The target, a YdhG-like domain-containing protein: MAKRRKPWVHTPPKPAKPTVPAALRKDVEARARELVESVLKPLHVKPPPDDEGFNYIVDIGTKWYRSYFYLFATYRSPGPTALSPSFEAKFARMEYTGANRFNLAFMRHTGQWVELYSDLTVDQCLQAIKDHPSFIP

The starting binder, a nanobody of 118 residues: EVQLVESGGGLVQPGRSLTLSCAASGFTSRRTFDGWYRQAPGKQRELVAAILSRNIYTADSVKGRFTISRDNAKNSIYLQMNSLRPEDTALYYCARVQWDPDYKEVVWGQGTQVTVSS

Modelled complex:
Amino acid sequence: MAKRRKPWVHTPPKPAKPTVPAALRKDVEARARELVESVLKPLHVKPPPDDEGFNYIVDIGTKWYRSYFYLFATYRSPGPTALSPSFEAKFARMEYTGANRFNLAFMRHTGQWVELYSDLTVDQCLQAIKDHPSFIP
Amino acid sequence: EVQLVESGGGLVQPGRSLTLSCAASGFTSRRTFDGWYRQAPGKQRELVAAILSRNIYTADSVKGRFTISRDNAKNSIYLQMNSLRPEDTALYYCARVQWDPDYKEVVWGQGTQVTVSS
Repeated sequence: MAKRRKPWVHTPPKPAKPTVPAALRKDVEARARELVESVLKPLHVKPPPDDEGFNYIVDIGTKWYRSYFYLFATYRSPGPTALSPSFEAKFARMEYTGANRFNLAFMRHTGQWVELYSDLTVDQCLQAIKDHPSFIP
Repeated sequence: EVQLVESGGGLVQPGRSLTLSCAASGFTSRRTFDGWYRQAPGKQRELVAAILSRNIYTADSVKGRFTISRDNAKNSIYLQMNSLRPEDTALYYCARVQWDPDYKEVVWGQGTQVTVSS
């Protein structure tokens, strides 16, 4: 009679990602658009004439993907070695965690998301995106 | 090696003016974002004014009173503060964000105190 042994590693199940309520989705989009149009675009969006040849921001947008809300910048790539005339780069991520709360992350130069704050309201997230230099695209 | 040093803070009466200066050293990047931030007692730090290339931002609370400028020859950033009010009392910081093809680096100054009171 052979003994049966299963090697168990006790790993708690990951919590399911909460669904973003439709009203909250729209509220985040509207308030983030106000930040983008009144603060971020006036600072970061350059006119089309190129006097340097570096990549430059031509637009800033926002996007939901499942429980994540992203801010991203669209760059023009005028340099002779560019693989594409433009590209997008995400610079802020709000992860919905339920109960109108979010974890806020910025993008490191290495391409890694780094969570800066947890359990923030929408207002706190947008304030940090405005006022913390880690979020400057 | 890289450094920002603020100066020009002080105690002033309401309605008066101050000019804050931020001397930058050790930076080599061609593209920089320069900002003045402030933190009042018991409040969160806030962006007051910023300059990137030709673009300027000024917070609504200080618009028309505060002006940011940059002198690239002196590698210095300035905040002209006119018509000062008691609510402008705060520790003022300059910050620089610079881009390298592989980096985004944030550097802060130590801060200079502005106190507006009778």

The site had two main parts. One was a largely helical stretch of the target carrying Val39, Pro42, Leu43 and His44. The other was its C-terminal end, from Asp131 through Pro133 and Ile136 to Pro137. The target's loop residues Phe54 and His109 offered further contacts.

The nanobody met the helical stretch with CDR2 and the C-terminal end with CDR3 and several framework residues, while Phe33 of CDR1 spanned the two. Residues are numbered sequentially along each chain, not by an antibody scheme. All structures and changes in binding described here were computed, and none was checked by experiment. Each mutant was built on and compared with the best design so far, called the reference.

If arginine 31 to lysine, phenylalanine 33 to proline and isoleucine 56 to glutamine were made together, the prediction went, binding would be severely compromised. In CDR1, Phe33 had rested against the target's Leu43, His44 and Ile136, while Arg31 grazed its Pro137. Ile56 in CDR2 had only brushed target Leu43. The mutant could not be placed reliably on the target. Proline may have distorted CDR1, but the three effects could not be separated.

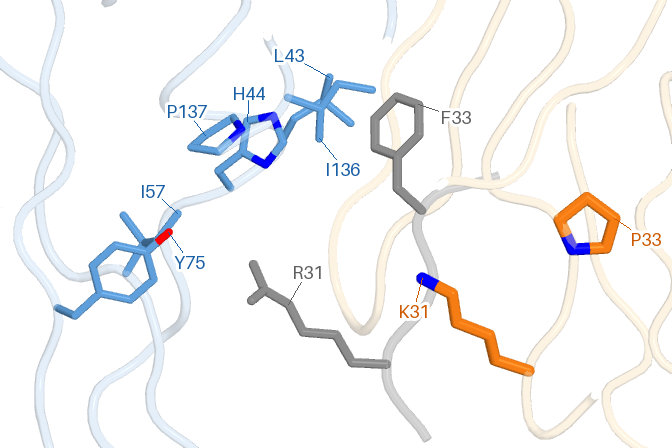
Phenylalanine 33 to proline and arginine 31 to lysine, laid onto the earlier design's pose, with old side chains in gray, new ones in orange and target residues, including Leu43, His44, Ile136 and Pro137, in blue. Throughout, dashed lines are the polar contacts of just the one model drawn; the discussion ignores those that don't recur across predictions.

Combining arginine 30 to asparagine, leucine 52 to tyrosine and tyrosine 57 to phenylalanine was expected to weaken binding. Arg30 in CDR1 had lain against target Phe54, and in CDR2, Leu52 had met target His44 while Tyr57 covered target Val39 and Leu43. With three contact residues altered and no trustworthy model of the complex, the cause stayed open.

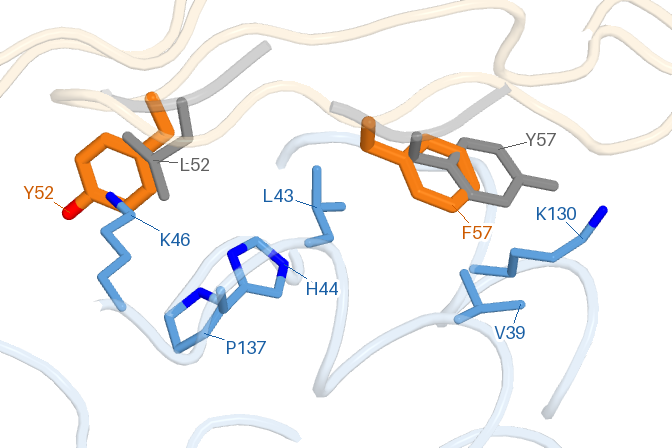
Tyrosine 57 to phenylalanine and leucine 52 to tyrosine, near target Val39, Leu43 and His44.

Put simply, arginine 54 to leucine with asparagine 55 to phenylalanine, both in CDR2, was predicted to make the binder stick far less tightly. Arg54 had hardly reached target Pro47, but Asn55 had hydrogen-bonded to the backbone of the target's Pro42, Leu43 and Val45. A phenyl ring cannot make those bonds, which may be why no convincing bound arrangement emerged.

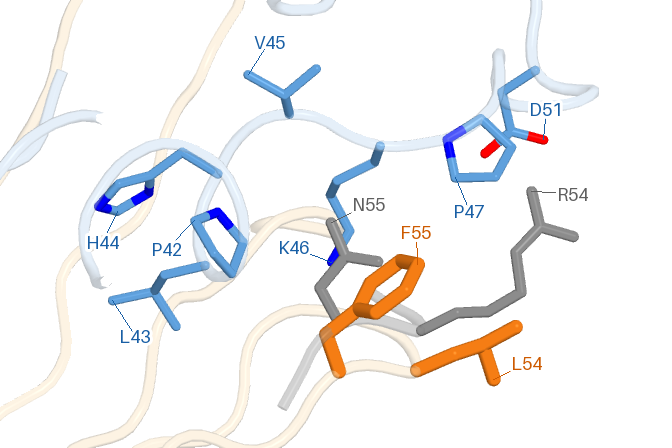
Asparagine 55 to phenylalanine and arginine 54 to leucine, beside the target stretch from Pro42 to Pro47.

When binding was computed for tyrosine 57 to leucine, valine 97 to alanine and valine 106 to isoleucine, the result was a large loss relative to the reference. Tyr57 had covered target Val39 and Leu43. In CDR3, Val106 had leaned on target Pro133, and Val97 had lightly touched both that proline and target Ile136. The mutant gave no dependable structure. All the new side chains were hydrophobic, so shape probably mattered at one or more of these positions.

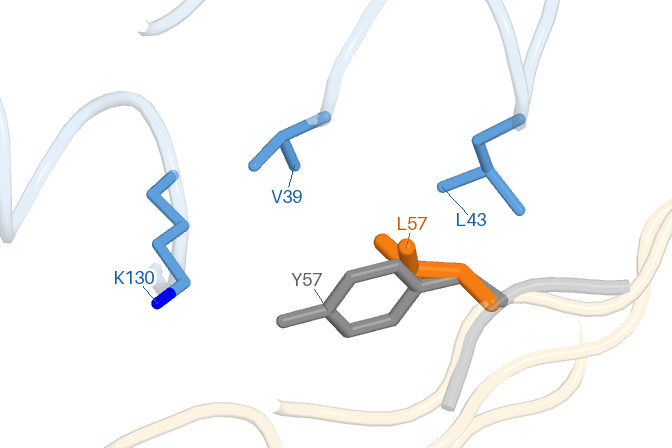
Tyrosine 57 to leucine, with target Val39, Leu43 and Lys130.

The prediction for tyrosine 103 to leucine placed it about level with the reference. This CDR3 residue sat against target His109 before and after, suggesting that the contact did not need an aromatic ring. Elsewhere, the binder's Trp99 lost its contact with target Pro137. The reference stayed as it was.

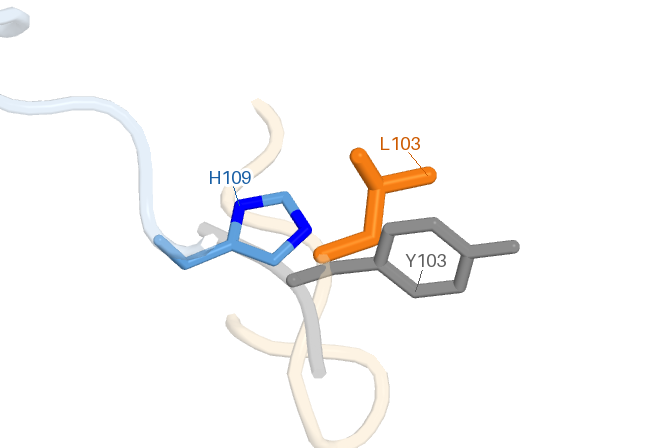
Tyrosine 103 to leucine, next to target His109.

If valine 97 were changed to methionine, modelled binding would probably be much weaker. Valine had made only glancing contact with the target's Pro133 and Ile136, yet this single replacement left the nanobody without a credible position on the target. A longer side chain may not have fitted there, or may have disturbed the base of CDR3. A light contact need not mean spare room.

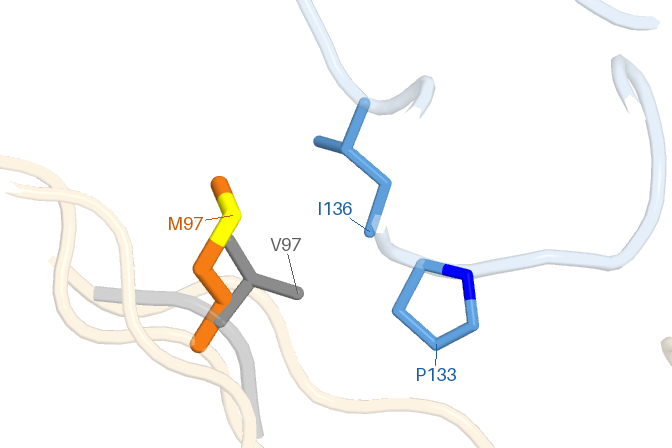
Valine 97 to methionine, with target Pro133 and Ile136.

Proline 101 to aspartate was expected to leave binding about as it was. The proline, in CDR3, had no lasting contact with the target, and the aspartate only skimmed target His109, as might be expected at the edge of an interface. The binder's Phe33 lost touch with target His44 at no evident cost. This mutant was not adopted.

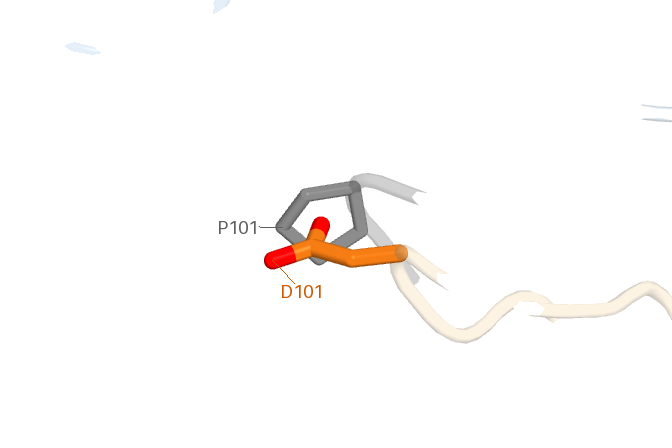
Proline 101 to aspartate, with no target residue close enough to be drawn.

In plain terms, phenylalanine 33 to leucine plus asparagine 55 to leucine made the modelled binder hold on far less tightly, and no reliable complex was found. Leucine offered a smaller surface than the Phe33 ring to the target's Leu43, His44 and Ile136, and at position 55 it could not replace the side-chain hydrogen bonds to the target backbone. Suspicion again fell on the loss of Asn55, although it was not isolated.

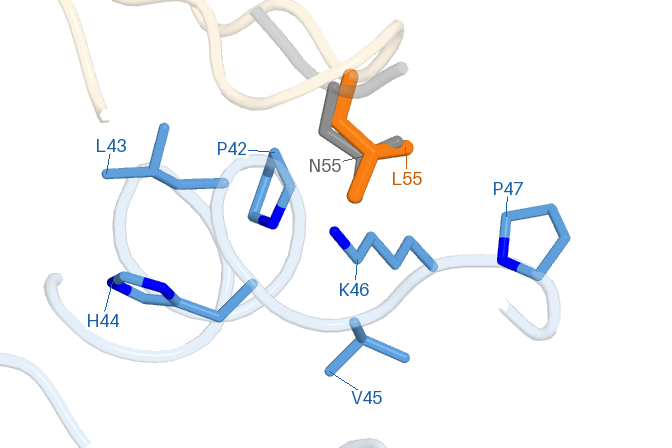
Asparagine 55 to leucine, with target residues including Pro42, Leu43 and Val45.

For valine 97 to tryptophan with aspartate 102 to glutamine, the computed result was a large loss of binding. Both CDR3 residues had been marginal contacts, Val97 with target Pro133 and Ile136, and Asp102 with target His109. There was no dependable structure to inspect, but crowding at position 97 would fit both this result and the earlier one with methionine.

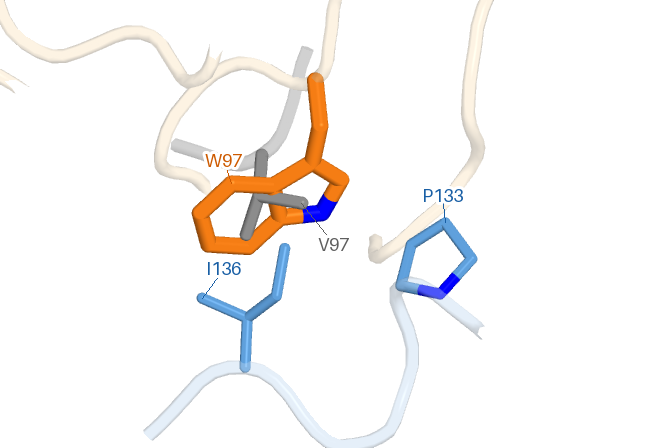
Valine 97 to tryptophan, with target Pro133 and Ile136.

Predicted binding placed phenylalanine 33 to valine, together with tyrosine 103 to leucine, above the reference. Val33 kept the contacts with target His44 and Ile136 but no longer reached Leu43, and Leu103 still met target His109. The binder's Lys104 gained packing against target Ser134, while its Tyr37, Tyr57 and Trp99 lost contacts with target Asp131, Leu43 and Ile136, respectively.

Since Leu103 alone had been neutral, valine was the likelier contributor, by itself or through the pairing. The contacts did not readily explain the gain, though a compact side chain may have let the surfaces settle differently. Both replacements were carried into the new reference.

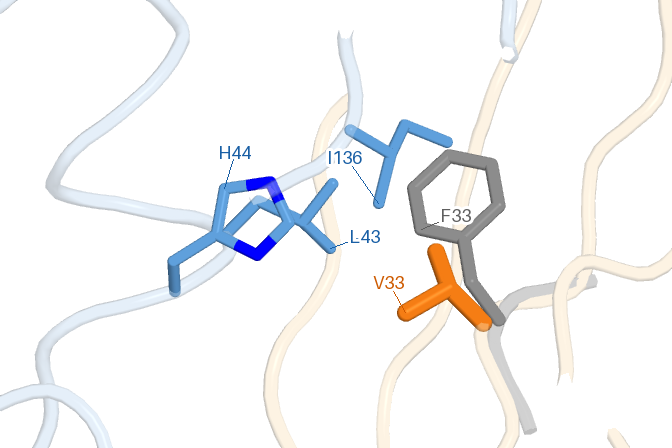
Phenylalanine 33 to valine, with target Leu43, His44 and Ile136.

If arginine 31 were then changed to isoleucine, predicted binding would be badly compromised. In the new reference, Arg31 hydrogen-bonded to the backbone of Pro137, the target's last residue. Isoleucine has neither the reach nor the polar groups for that, and the mutant found no well-defined place on the target. At this stage, position 31 appeared to need a long, polar side chain.

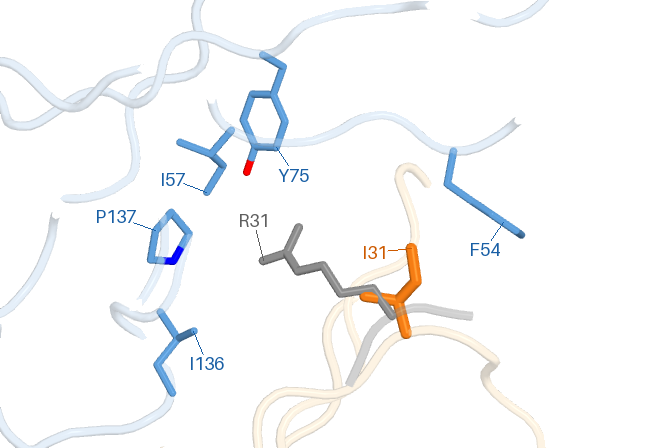
Arginine 31 to isoleucine, with target residues including Phe54, Ile136 and Pro137.

Arginine 30 to valine with asparagine 55 to tryptophan was expected to weaken binding greatly. Arg30 had rested on target Phe54, while Asn55 had bonded to the backbone of target Leu43 and nestled against that residue and Lys46. The complex could not be modelled with confidence. A bulky indole seemed a poor substitute for a small amide so near the target backbone, though shortening residue 30 may also have counted.

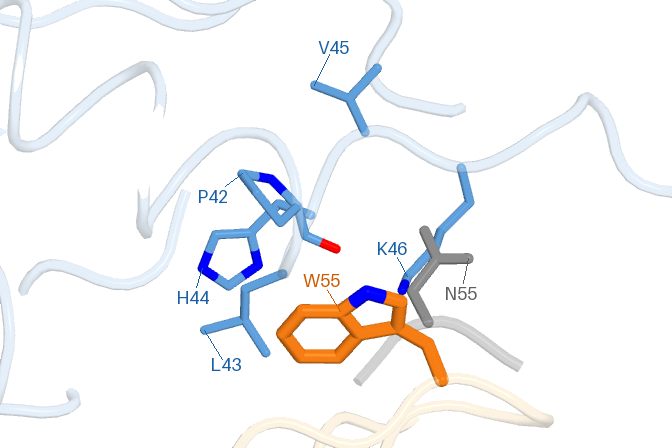
Asparagine 55 to tryptophan, beside the target stretch from Pro42 to Lys46.

Put simply, threonine 32 to alanine, proline 101 to aspartate and leucine 103 to glycine were together predicted to make the binder stick more tightly. Positions 32 in CDR1 and 101 in CDR3 had no persistent target contact before or after, and glycine gave up most of the leucine's contact with target His109.

The new contacts appeared elsewhere: the binder's Arg30 formed a salt bridge with target Asp51, and its Trp99 returned to target Ile136. The replacements may have acted through loop shape or flexibility, but none could be credited alone. All three went into the reference.

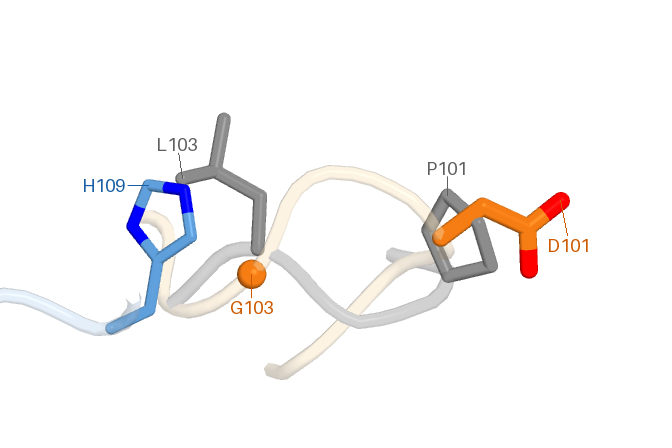
Leucine 103 to glycine and proline 101 to aspartate, with target His109.

Binding was next computed for arginine 31 to tryptophan with aspartate 102 to tyrosine, and the result was a loss relative to the reference. Trp31 spread over the target's Lys46, Pro49, Glu52 and Phe54 but lacked arginine's hydrogen bond to Pro137, and the binder's Arg30 lost its own contact with target Phe54. Residue 102 kept its backbone hydrogen bond to target His109. That pointed tentatively to position 31, where broader packing apparently did not repay what was lost.

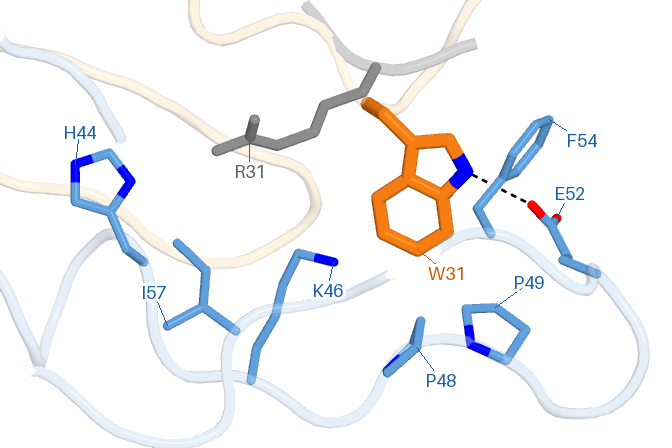
Arginine 31 to tryptophan, with target residues including Lys46, Pro49, Glu52 and Phe54.

The calculation for valine 33 to tyrosine placed it below the reference. Tyr33 kept the contact with target Ile136 and traded His44 for Leu43. The binder's Tyr57 regained target Leu43 and its Tyr37 shifted from target Pro133 to Asp131, but the salt bridge from Arg30 to target Asp51 disappeared. This partly resembled the starting arrangement with phenylalanine, supporting the idea that a ring suited position 33 less well than valine.

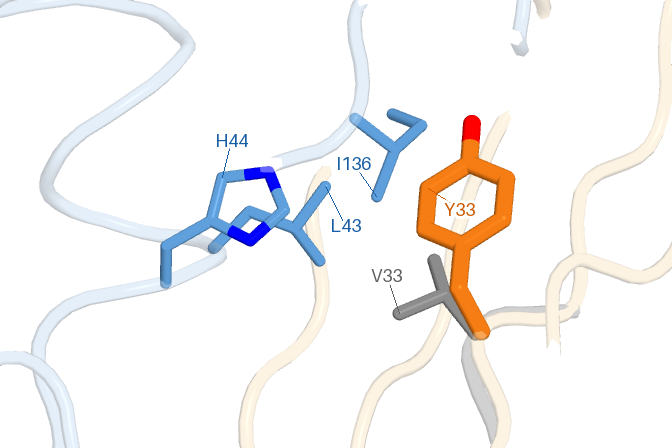
Valine 33 to tyrosine, with target Leu43, His44 and Ile136.

If asparagine 55 to aspartate and tyrosine 57 to phenylalanine were made together, binding would be expected to fall sharply. Asn55 had bonded to the backbone of target Leu43, and Tyr57 had lain against target Val39. The mutant yielded no reliable complex. Aspartate has nearly the shape of asparagine, but its charged side chain cannot donate a hydrogen bond to a backbone carbonyl. That was a plausible cause, although the missing tyrosine hydroxyl could not be excluded.

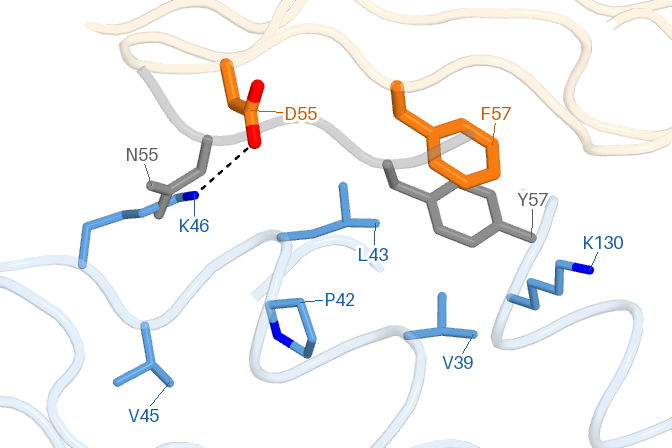
Asparagine 55 to aspartate and tyrosine 57 to phenylalanine, near target Val39, Pro42, Leu43 and Val45.

Leucine 52 to arginine was expected to improve binding. In the reference, this CDR2 leucine had touched target Lys46. Arginine instead lay along the target's Leu43 and His44 and hydrogen-bonded to both His44 and the backbone of Pro137. Its long stem and polar tip thus linked the two parts of the site, which probably explained the gain.

The binder's Tyr57 also recovered target Leu43, while Arg30 left target Phe54 and Arg31 gave up its bond to target Pro137, a role that Arg52 seemed to take over. The replacement was kept.

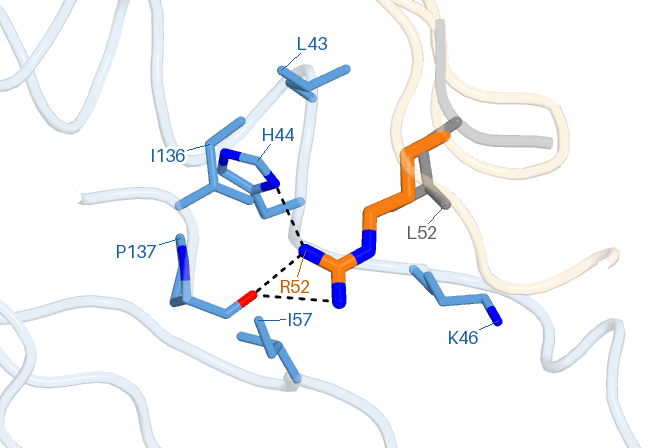
Leucine 52 to arginine, with target residues including Leu43, His44, Lys46 and Pro137.

That mutant was the best design overall: EVQLVESGGGLVQPGRSLTLSCAASGFTSRRAVDGWYRQAPGKQRELVAAIRSRNIYTADSVKGRFTISRDNAKNSIYLQMNSLRPEDTALYYCARVQWDDDGKEVVWGQGTQVTVSS

It differed from the start by threonine 32 to alanine, phenylalanine 33 to valine, leucine 52 to arginine, proline 101 to aspartate and tyrosine 103 to glycine. Its predicted binding was far better than that of the starting nanobody, and its interface was modelled with confidence.

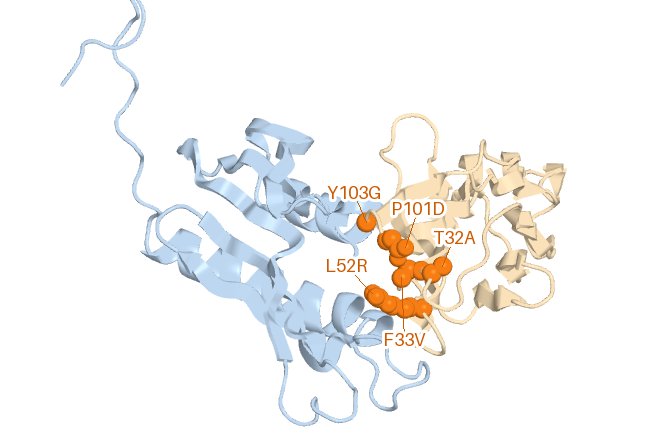
The whole final complex, with the target in pale blue, the binder in pale orange and the side chains that differ from the start as orange spheres.

Against this target, the predictions favored hydrogen bonds to its backbone, surrounded by well-fitted hydrophobic contacts. In CDR2, that meant asparagine at 55 for the backbone of target Pro42, Leu43 and Val45, arginine at 52 to bridge target His44 and Pro137, and tyrosine at 57 over target Val39 and Leu43. In CDR1, they favored a compact valine at 33 against target Ile136, and arginine at 31, which ended up against target Phe54.

At the target's C-terminal end, the preferred design covered Pro133, Ile136 and Pro137 with its own Val97, Trp99, Val106 and Trp108. Its Lys104 bonded to the backbone of target Ser134 and Ile136, and its framework Tyr37 and Leu47 met target Asp131, though most of these positions were never varied. Near target His109, a backbone hydrogen bond from binder residue 102 seemed sufficient, with no need for a large side chain at 103.

The predictions argued against extra bulk at binder position 97, aromatic rings at 33 and hydrophobic replacements for Arg31. They also disfavored every mutant that replaced Asn55 or Tyr57, although those two residues were only ever changed alongside others.